# Fitting a Nanobody to a Nucleotidyl Transferase Domain

The target is a polymerase nucleotidyl transferase domain-containing protein from Cytophagales, and the sequence used may be just one domain of it. The site combines a helical face, an adjoining strand and nearby loops. The binder is a nanobody of 122 residues.

Target sequence: MEATINPAIEPIVREFKTALQAMYGDRLREVILYGSYARGDYDDESDIDLMVVLSDEKVNTIGEVWKMGDLTTGLLFDYGKVISVLPVAASRFTTSYMPVYQNARREGIML

Starting nanobody: EVQLVESGGGVVQPGGSLRLSCAASGFTVSVGSSYWYRQAAGIERELIASIRPGGSTRYVDSVKGRFTISRDNSENTMYLQMNSLRAEDTGLYYCARWGFESGGDLSLKLYWGQGTLVTVSS

Co-folded model of the target and the binder:
Amino acid sequence: MEATINPAIEPIVREFKTALQAMYGDRLREVILYGSYARGDYDDESDIDLMVVLSDEKVNTIGEVWKMGDLTTGLLFDYGKVISVLPVAASRFTTSYMPVYQNARREGIML
Amino acid sequence: EVQLVESGGGVVQPGGSLRLSCAASGFTVSVGSSYWYRQAAGIERELIASIRPGGSTRYVDSVKGRFTISRDNSENTMYLQMNSLRAEDTGLYYCARWGFESGGDLSLKLYWGQGTLVTVSS
Repeated sequence: MEATINPAIEPIVREFKTALQAMYGDRLREVILYGSYARGDYDDESDIDLMVVLSDEKVNTIGEVWKMGDLTTGLLFDYGKVISVLPVAASRFTTSYMPVYQNARREGIML
Repeated sequence: EVQLVESGGGVVQPGGSLRLSCAASGFTVSVGSSYWYRQAAGIERELIASIRPGGSTRYVDSVKGRFTISRDNSENTMYLQMNSLRAEDTGLYYCARWGFESGGDLSLKLYWGQGTLVTVSS
């Protein structure tokens, strides 16, 4: 099924991905929209949930969140939308049974 | 139980100053930026200031040069120093801060306080 992204957030998620491509280069495997905006059950208070899949064998989640901090804060200033990021190693995304990863694999929209 | 509690709001004349505080408790790890928002009656909540873990700050133009966001060394309390206050600064002021949810979820969530009221009346 071809994914449908809410037009109100589409410019935001595209700008985010473009900035991440510049920031991470070849380390960036995927940016996946998940959560309520991917399922279609969002409301005005919903966060934009984005999974950032990196090629690294191990990912320091706190460190990568800090690295993205200027970008997410800038988008918050520009658009008024909260972006919740979840950095993850590609191998962990593929193999983990944690519900967040299972849901992203099942329901996520690849950007 | 994660909590943010704002204080320091009140009634002040135009040109006056107030210092708001935001006390954080229940956070296990300090991550990400912290923010001040405000909301005037009938208007959407507006982000007005941010501070990064490393200390760099950003402001919207309407408060730049008049407001200063800061935090203590422990990062448990954040402040907003408001100088040269104007009638249009009247509103409910909220702090917000990133944290991990209790229970081991790796997702960051933005937590909010209940707000503190600032009234600038001539």

Residues are numbered sequentially along each chain, not by an antibody scheme. All structures and binding effects here come from computational prediction, not laboratory measurement.

At the start, the nanobody's CDR1 and CDR2 loops and part of its framework cover the helical face from target Ile62 to Phe77, while CDR3 reaches target Ile62, Val65 and Val82. Each trial edits the best nanobody so far, called the incumbent.

## The CDR loops against helix and strand

Trial 1 is Gly32Glu + Arg52Phe + Ser107Phe. Binder Arg52 forms a salt bridge with target Asp70, Gly32 grazes target Trp66, and Ser107 lies near target Tyr34 and Leu86. The combination is predicted to be strongly deleterious, and no reliable complex emerges. Added bulk at two small positions may be responsible, but the edits cannot be separated.

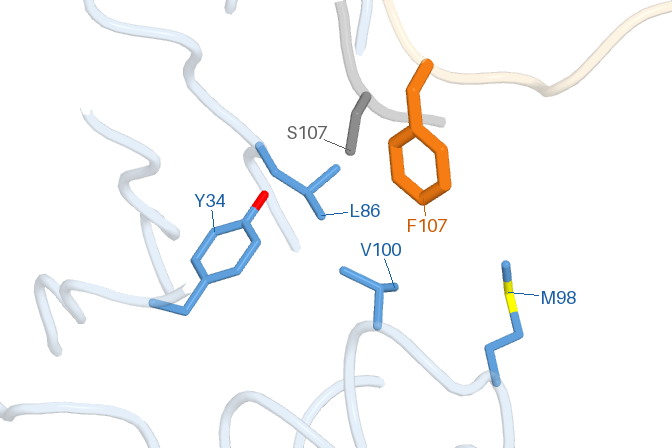
Ser107Phe is overlaid on the earlier pose, with the old side chain gray, the new one orange, and target Tyr34, Leu86, Met98 and Val100 blue. These views use one predicted model apiece and draw its polar contacts as dashes; the description keeps to bonds found in a majority of the models.

Trial 2 applies Trp98Phe + Leu106Gly + Leu108Phe to CDR3. Trp98 rests on target Val82 and Leu108 on target Val65, while Leu106 only brushes the surface around target Thr61 and Leu86. The variant far outperforms the start in silico and becomes the incumbent. Both phenylalanines keep their predecessors' partners, and Phe108 adds packing and a backbone-to-backbone hydrogen bond with target Val85. Binder Asp105 gains target Val100, and binder Phe100 shifts from target Ile62 to Val65. Together, the edits may let CDR3 settle closer to the strand.

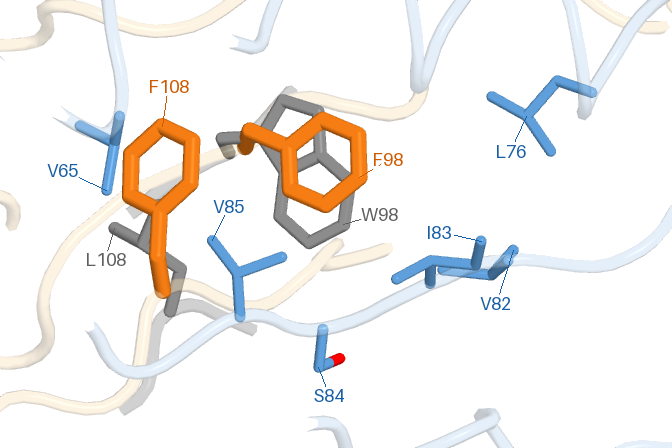
Leu108Phe and Trp98Phe are shown with target Val65, Val82 and Val85.

Trial 3 is Pro53Leu + Lys109Arg. Pro53 lies against target Trp66, and Lys109 scarcely reaches target Ser84. The pair is predicted to strengthen binding and is carried forward. Leu53 keeps its partner, while Arg109 forms salt bridges with target Asp47 and Asp49 and a hydrogen bond with Ser84. Binder Arg58 also pairs with target Asp78. Arginine's broad charged group suits a cluster of acceptors, although the leucine may share the credit.

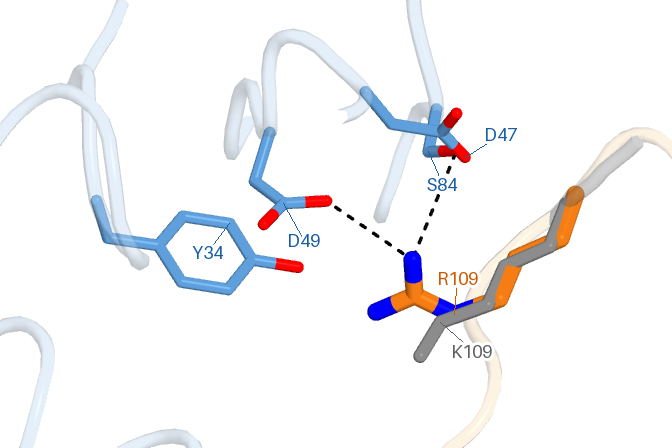
Lys109Arg is shown among target Tyr34, Asp47, Asp49 and Ser84.

Trial 4 combines Leu53Ile + Gly54Arg + Phe98Tyr. Leu53 contacts target Trp66, Gly54 skims the same residue, and Phe98 rests on target Val82. This set is predicted to weaken binding. Tyr98 moves onto target Thr72 and hydrogen-bonds to the backbone of Ile83, but binder Ser107 loses a hydrogen bond to target Tyr34. Contacts at binder positions 53 and 54 stay as they were, and the cause of the decline is unclear.

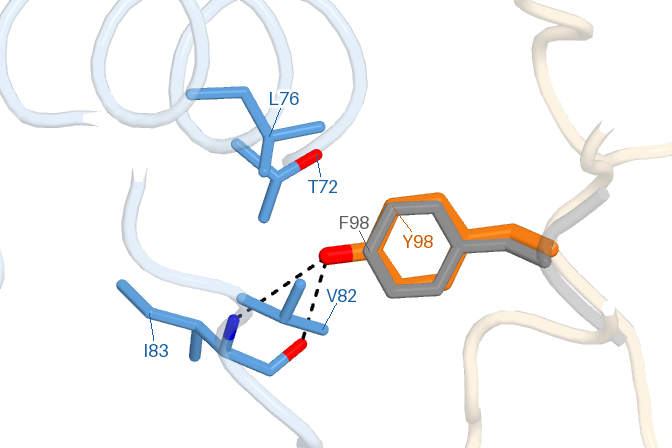
Phe98Tyr is shown with target Thr72, Leu76, Val82 and Ile83.

Trial 5 is Ser33Thr + Gly106Leu + Phe108Pro. Ser33 lightly touches target Gly69 and Thr73, Gly106 sits near target Leu86, and Phe108 engages target Val65 and Val85. In silico, the variant underperforms by a wide margin. Thr33 gains a hydrogen bond to target Thr73, but Pro108 loses both its packing and its backbone bond, and binder Asp105 and Ser107 lose contacts too. Proline has no amide hydrogen and restricts the backbone, so it plausibly disrupts pairing with the strand.

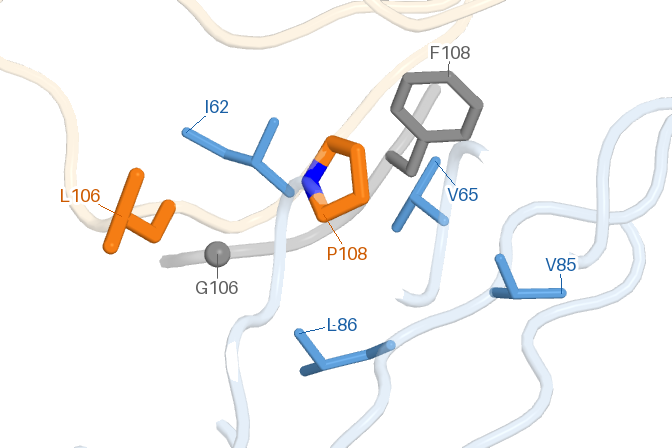
Phe108Pro and Gly106Leu appear with target Ile62, Val65, Val85 and Leu86.

## The two ends of the helical face

Trial 6, Val29Phe + Ser50Phe, replaces residues that sit against target Ile62 and Phe77, respectively. It is predicted to weaken binding greatly, and the nanobody cannot be placed with confidence. Both partners are hydrophobic, but either location may lack room for a ring.

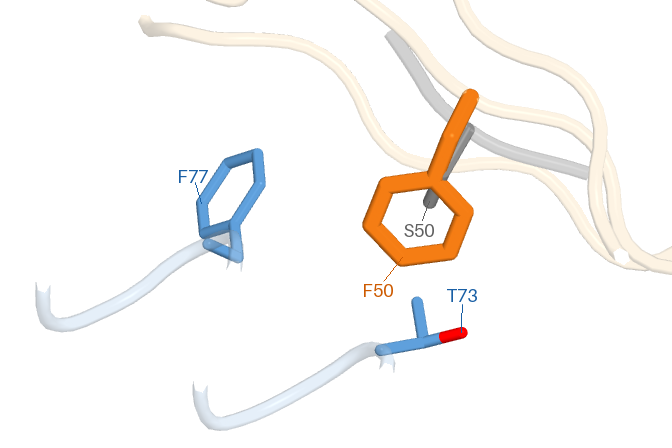
Ser50Phe is shown beside target Thr73 and Phe77.

## CDR3 and its surroundings

Trial 7 is Asp105Pro + Arg109Lys. Asp105 leans on target Val100, and Arg109 engages target Asp47, Asp49 and Ser84. The pair is predicted to be highly deleterious. No dependable pose results, so the cause is uncertain: proline may distort CDR3, perhaps compounded by the change to lysine.

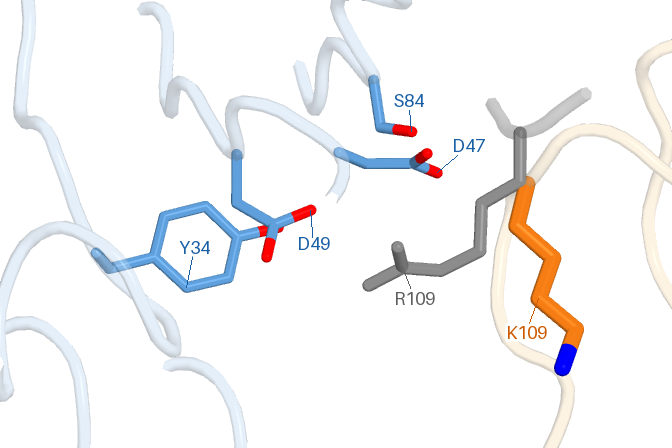
Arg109Lys appears with target Tyr34, Asp47, Asp49 and Ser84.

Trial 8, Phe98Ile + Phe108Leu, exchanges the rings lying on target Val82 and Val65 for aliphatic side chains. The variant heavily underperforms the incumbent in silico and has no well-defined binding mode. Since both replacements are hydrophobic, size or shape probably matters at one or both positions.

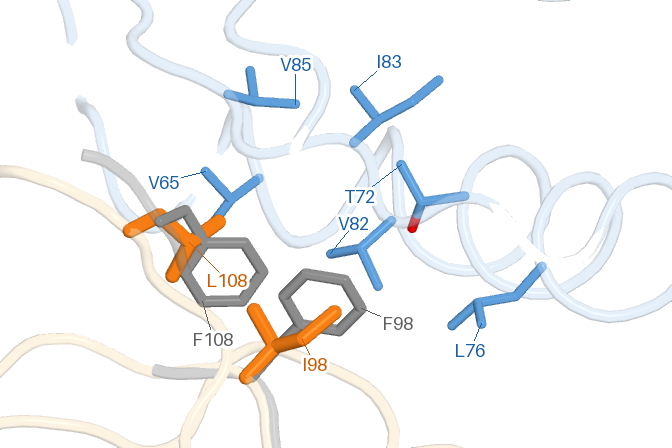
Phe108Leu and Phe98Ile are overlaid on the earlier pose near target Val65, Val82 and Val85.

Trial 9 introduces Leu53Ile + Phe100Ile + Ser107Arg. Leu53 touches target Trp66, Phe100 covers target Thr61 and Val65, and Ser107 hydrogen-bonds to target Tyr34. Binding is predicted to weaken sharply, with no trustworthy structure to inspect. Losing the ring and crowding the serine's position are both plausible causes.

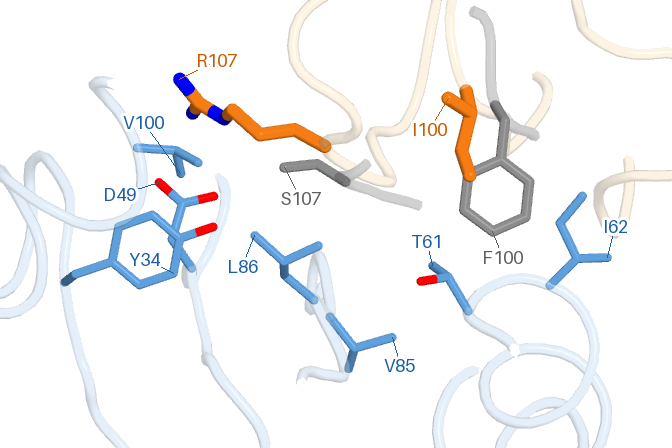
Ser107Arg and Phe100Ile are shown with target Tyr34, Asp49, Thr61 and Ile62.

Trial 10 is Val29Phe + Ser107Phe, at residues that contact target Ile62 and Tyr34, respectively. The edits are predicted to be strongly deleterious, and the pose is again unresolved. Each also appears in an earlier poor variant, which suggests limited space, though neither is tested alone.

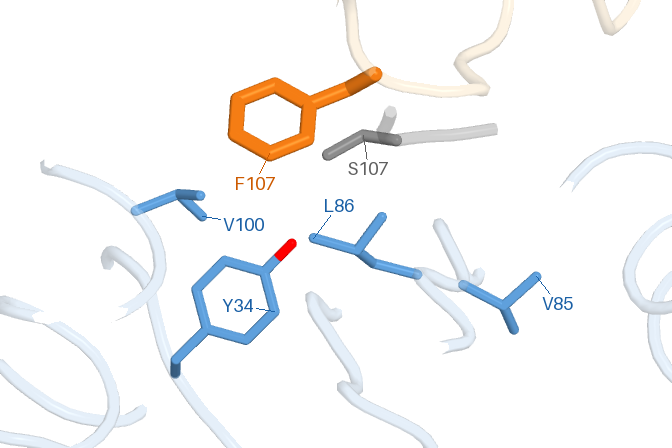
Ser107Phe is shown with target Tyr34, Val85, Leu86 and Val100.

## Contacts across the helix and strand

Trial 11 is Val29Ser + Phe98Tyr. Val29 rests on target Ile62, and Phe98 on target Val82. The pair is predicted to be beneficial, and the variant becomes the incumbent. Ser29 keeps its partner, while Tyr98 meets target Thr72 and hydrogen-bonds to the backbone of Ile83. Binder Val31 gains target Trp66, and binder Phe100 regains target Ile62. The tyrosine makes the same contacts as in trial 4, so the opposite outcomes probably reflect the accompanying edits.

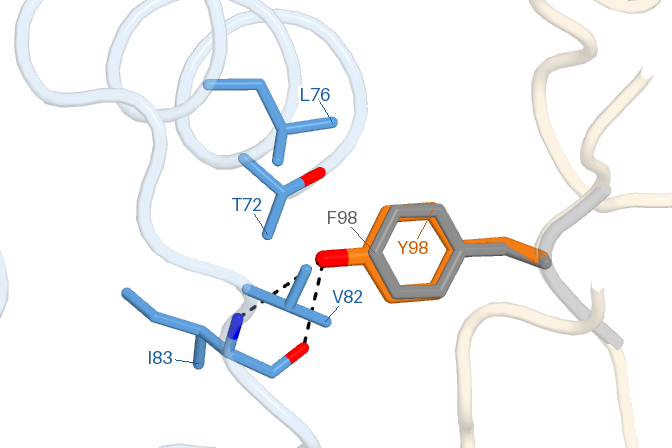
Phe98Tyr appears among target Thr72, Leu76, Val82 and Ile83.

Trial 12 makes Val31Ile + Phe108Val. Val31 spans target Ile62 and Trp66, while Phe108 contacts target Val65 and the Val85 backbone. The variant underperforms severely in silico. Val108 preserves both interactions, but Ile31 loses target Trp66, binder Phe100 leaves target Thr61 and Val65, and binder Arg109 releases target Asp47. The backbone bond alone seems insufficient, and the ring may help organize its neighbors.

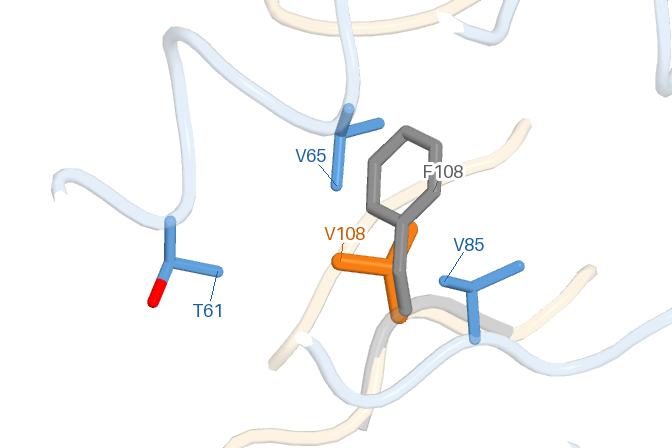
Phe108Val is shown with target Thr61, Val65 and Val85.

Trial 13 is Ser50Trp + Arg58Phe + Phe108Ser. Ser50 and Arg58 both lie against target Phe77, and Phe108 against target Val65. A large weakening of binding is predicted, and no credible complex forms. Crowding around target Phe77 or lost hydrophobic packing in CDR3 could each explain it.

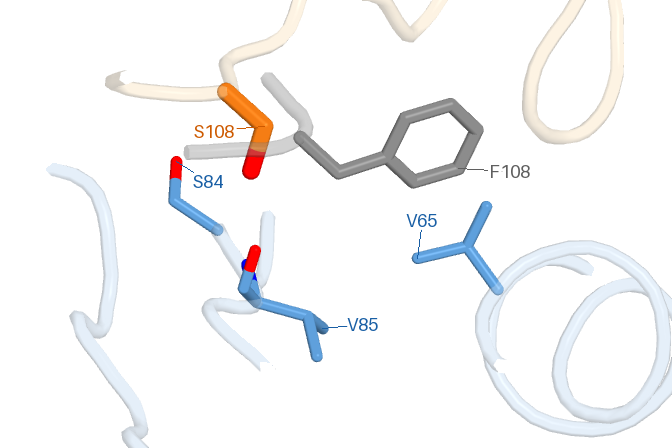
Phe108Ser is overlaid on the earlier pose beside target Val65, Ser84 and Val85.

## CDR1 and the acidic patches

Trial 14, Val31Phe + Arg109Lys, alters one contact with target Ile62 and Trp66 and another with target Asp47, Asp49 and Ser84. It is predicted to be highly deleterious. Phe31 finds no stable partner, and binder Ser30 now touches target Ile62. Lys109 forms neither salt bridge. The ring may not fit the valine's space, although the two losses cannot be weighed separately.

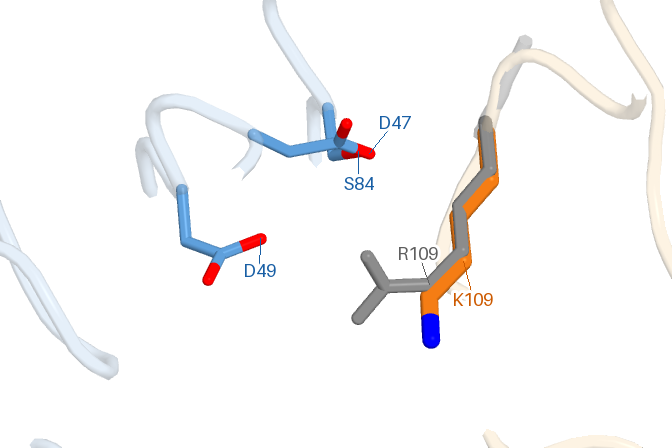
Arg109Lys is shown near target Asp47, Asp49 and Ser84.

Trial 15 edits the same two contacts with Val31Pro + Arg109Trp. This variant greatly underperforms in silico, and its placement is uncertain. Proline may bend CDR1, while a bulky, uncharged tryptophan probably suits the target's aspartates poorly.

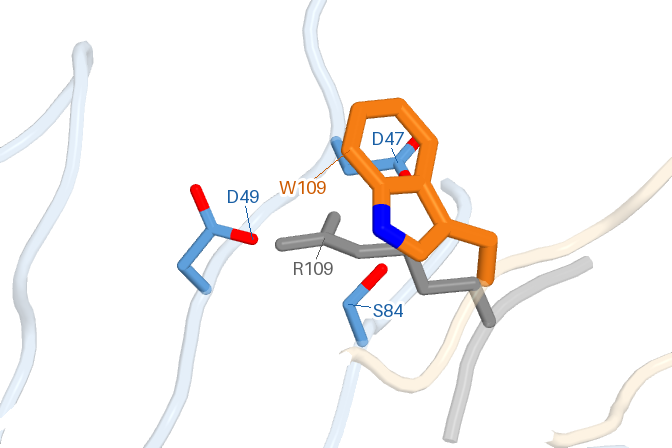
Arg109Trp is overlaid on the earlier pose with target Asp47, Asp49 and Ser84.

Trial 16 is Val31Ile + Tyr98Asn + Ser107Pro. Val31 touches target Ile62 and Trp66, Tyr98 engages target Thr72 and Ile83, and Ser107 now only skirts target Tyr34, Val85 and Leu86. The set is predicted to weaken binding greatly. Ile31 trades target Trp66 for Val65, Asn98 holds no lasting contact, and Pro107 remains peripheral. Asparagine is probably too short to replace tyrosine, though binder Tyr35, Asp105 and Arg109 also lose interactions.

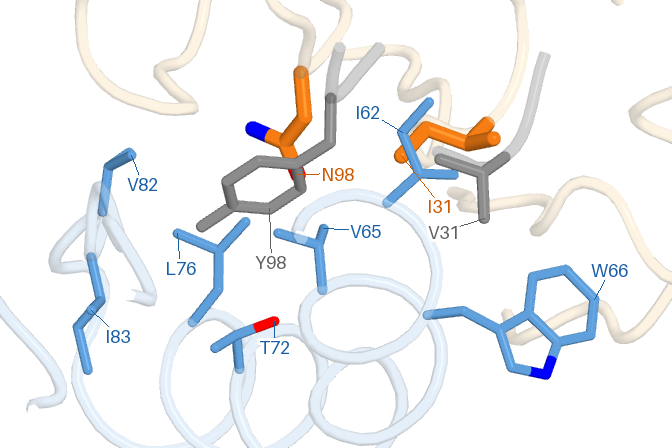
Val31Ile and Tyr98Asn appear with target Ile62, Val65, Trp66, Thr72 and Ile83.

Trial 17 is Arg52Gln + Arg109Lys. Arg52 pairs with target Asp70, lies on Gly69 and hydrogen-bonds to the Trp66 backbone, while Arg109 bridges target Asp47 and Asp49. The pair is predicted to be about neutral, and the incumbent stays. Gln52 packs against and hydrogen-bonds to target Thr73, while Lys109 merely grazes target Ser84. Either the new contact compensates, or the lost salt bridges contribute less than their appearance suggests. This cautions against blaming lysine alone in trials 7 and 14.

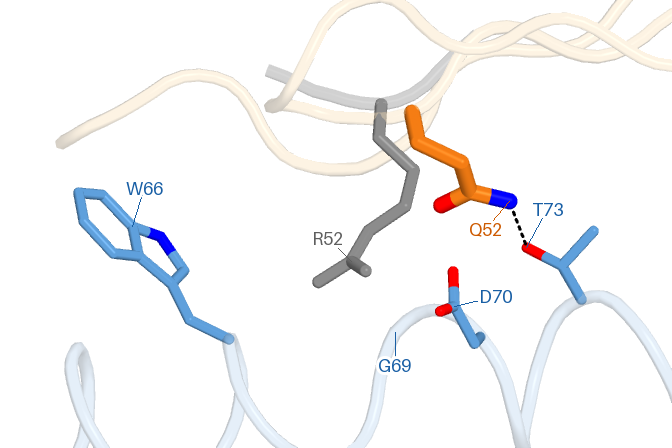
Arg52Gln is shown with target Trp66, Gly69, Asp70 and Thr73.

## The whole interface

The best design is the variant from trial 11, which far outperforms the start in silico. It carries Val29Ser + Pro53Leu + Trp98Tyr + Leu106Gly + Leu108Phe + Lys109Arg.

Final nanobody: EVQLVESGGGVVQPGGSLRLSCAASGFTSSVGSSYWYRQAAGIERELIASIRLGGSTRYVDSVKGRFTISRDNSENTMYLQMNSLRAEDTGLYYCARYGFESGGDGSFRLYWGQGTLVTVSS

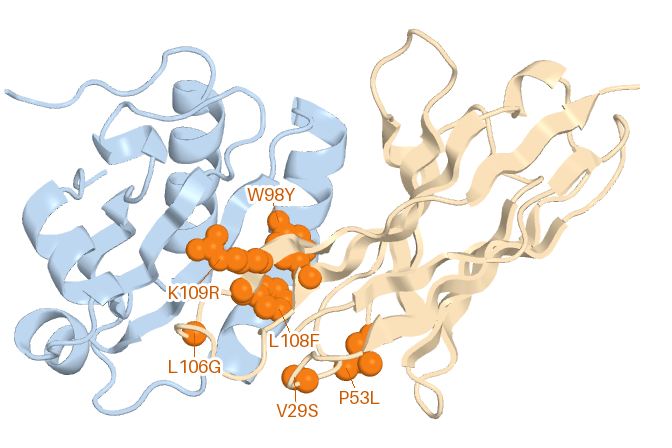
The final complex shows the target in pale blue and the binder in pale orange, with side chains that differ from the start as orange spheres.

The predictions favor an aromatic CDR3 that joins the target's helical face to its strand. Binder Phe108 covers target Val65 and pairs with the Val85 backbone, binder Phe100 covers target Thr61, Ile62 and Val65, and tyrosine or phenylalanine at binder position 98 reaches the strand. The best designs keep Asp105 and the small Gly106 and Ser107 between these rings.

On the helical face, the favored binder residues are compact: Ser29 and Val31 at target Ile62, and Ser50 at target Phe77. Binder Tyr35, Leu47, Val60 and Leu110 supply further packing but are never varied. Binder Arg52 and Arg109 complement the target's aspartates, although glutamine and lysine together are predicted to do about as well.

The predictions disfavor variants with large rings at binder positions 29, 31, 50 or 107, nonaromatic residues at 98, 100 or 108, or proline at 31, 105, 107 or 108. Because every trial combines edits, these preferences are inferences, and the best supported is to keep the ring at position 108.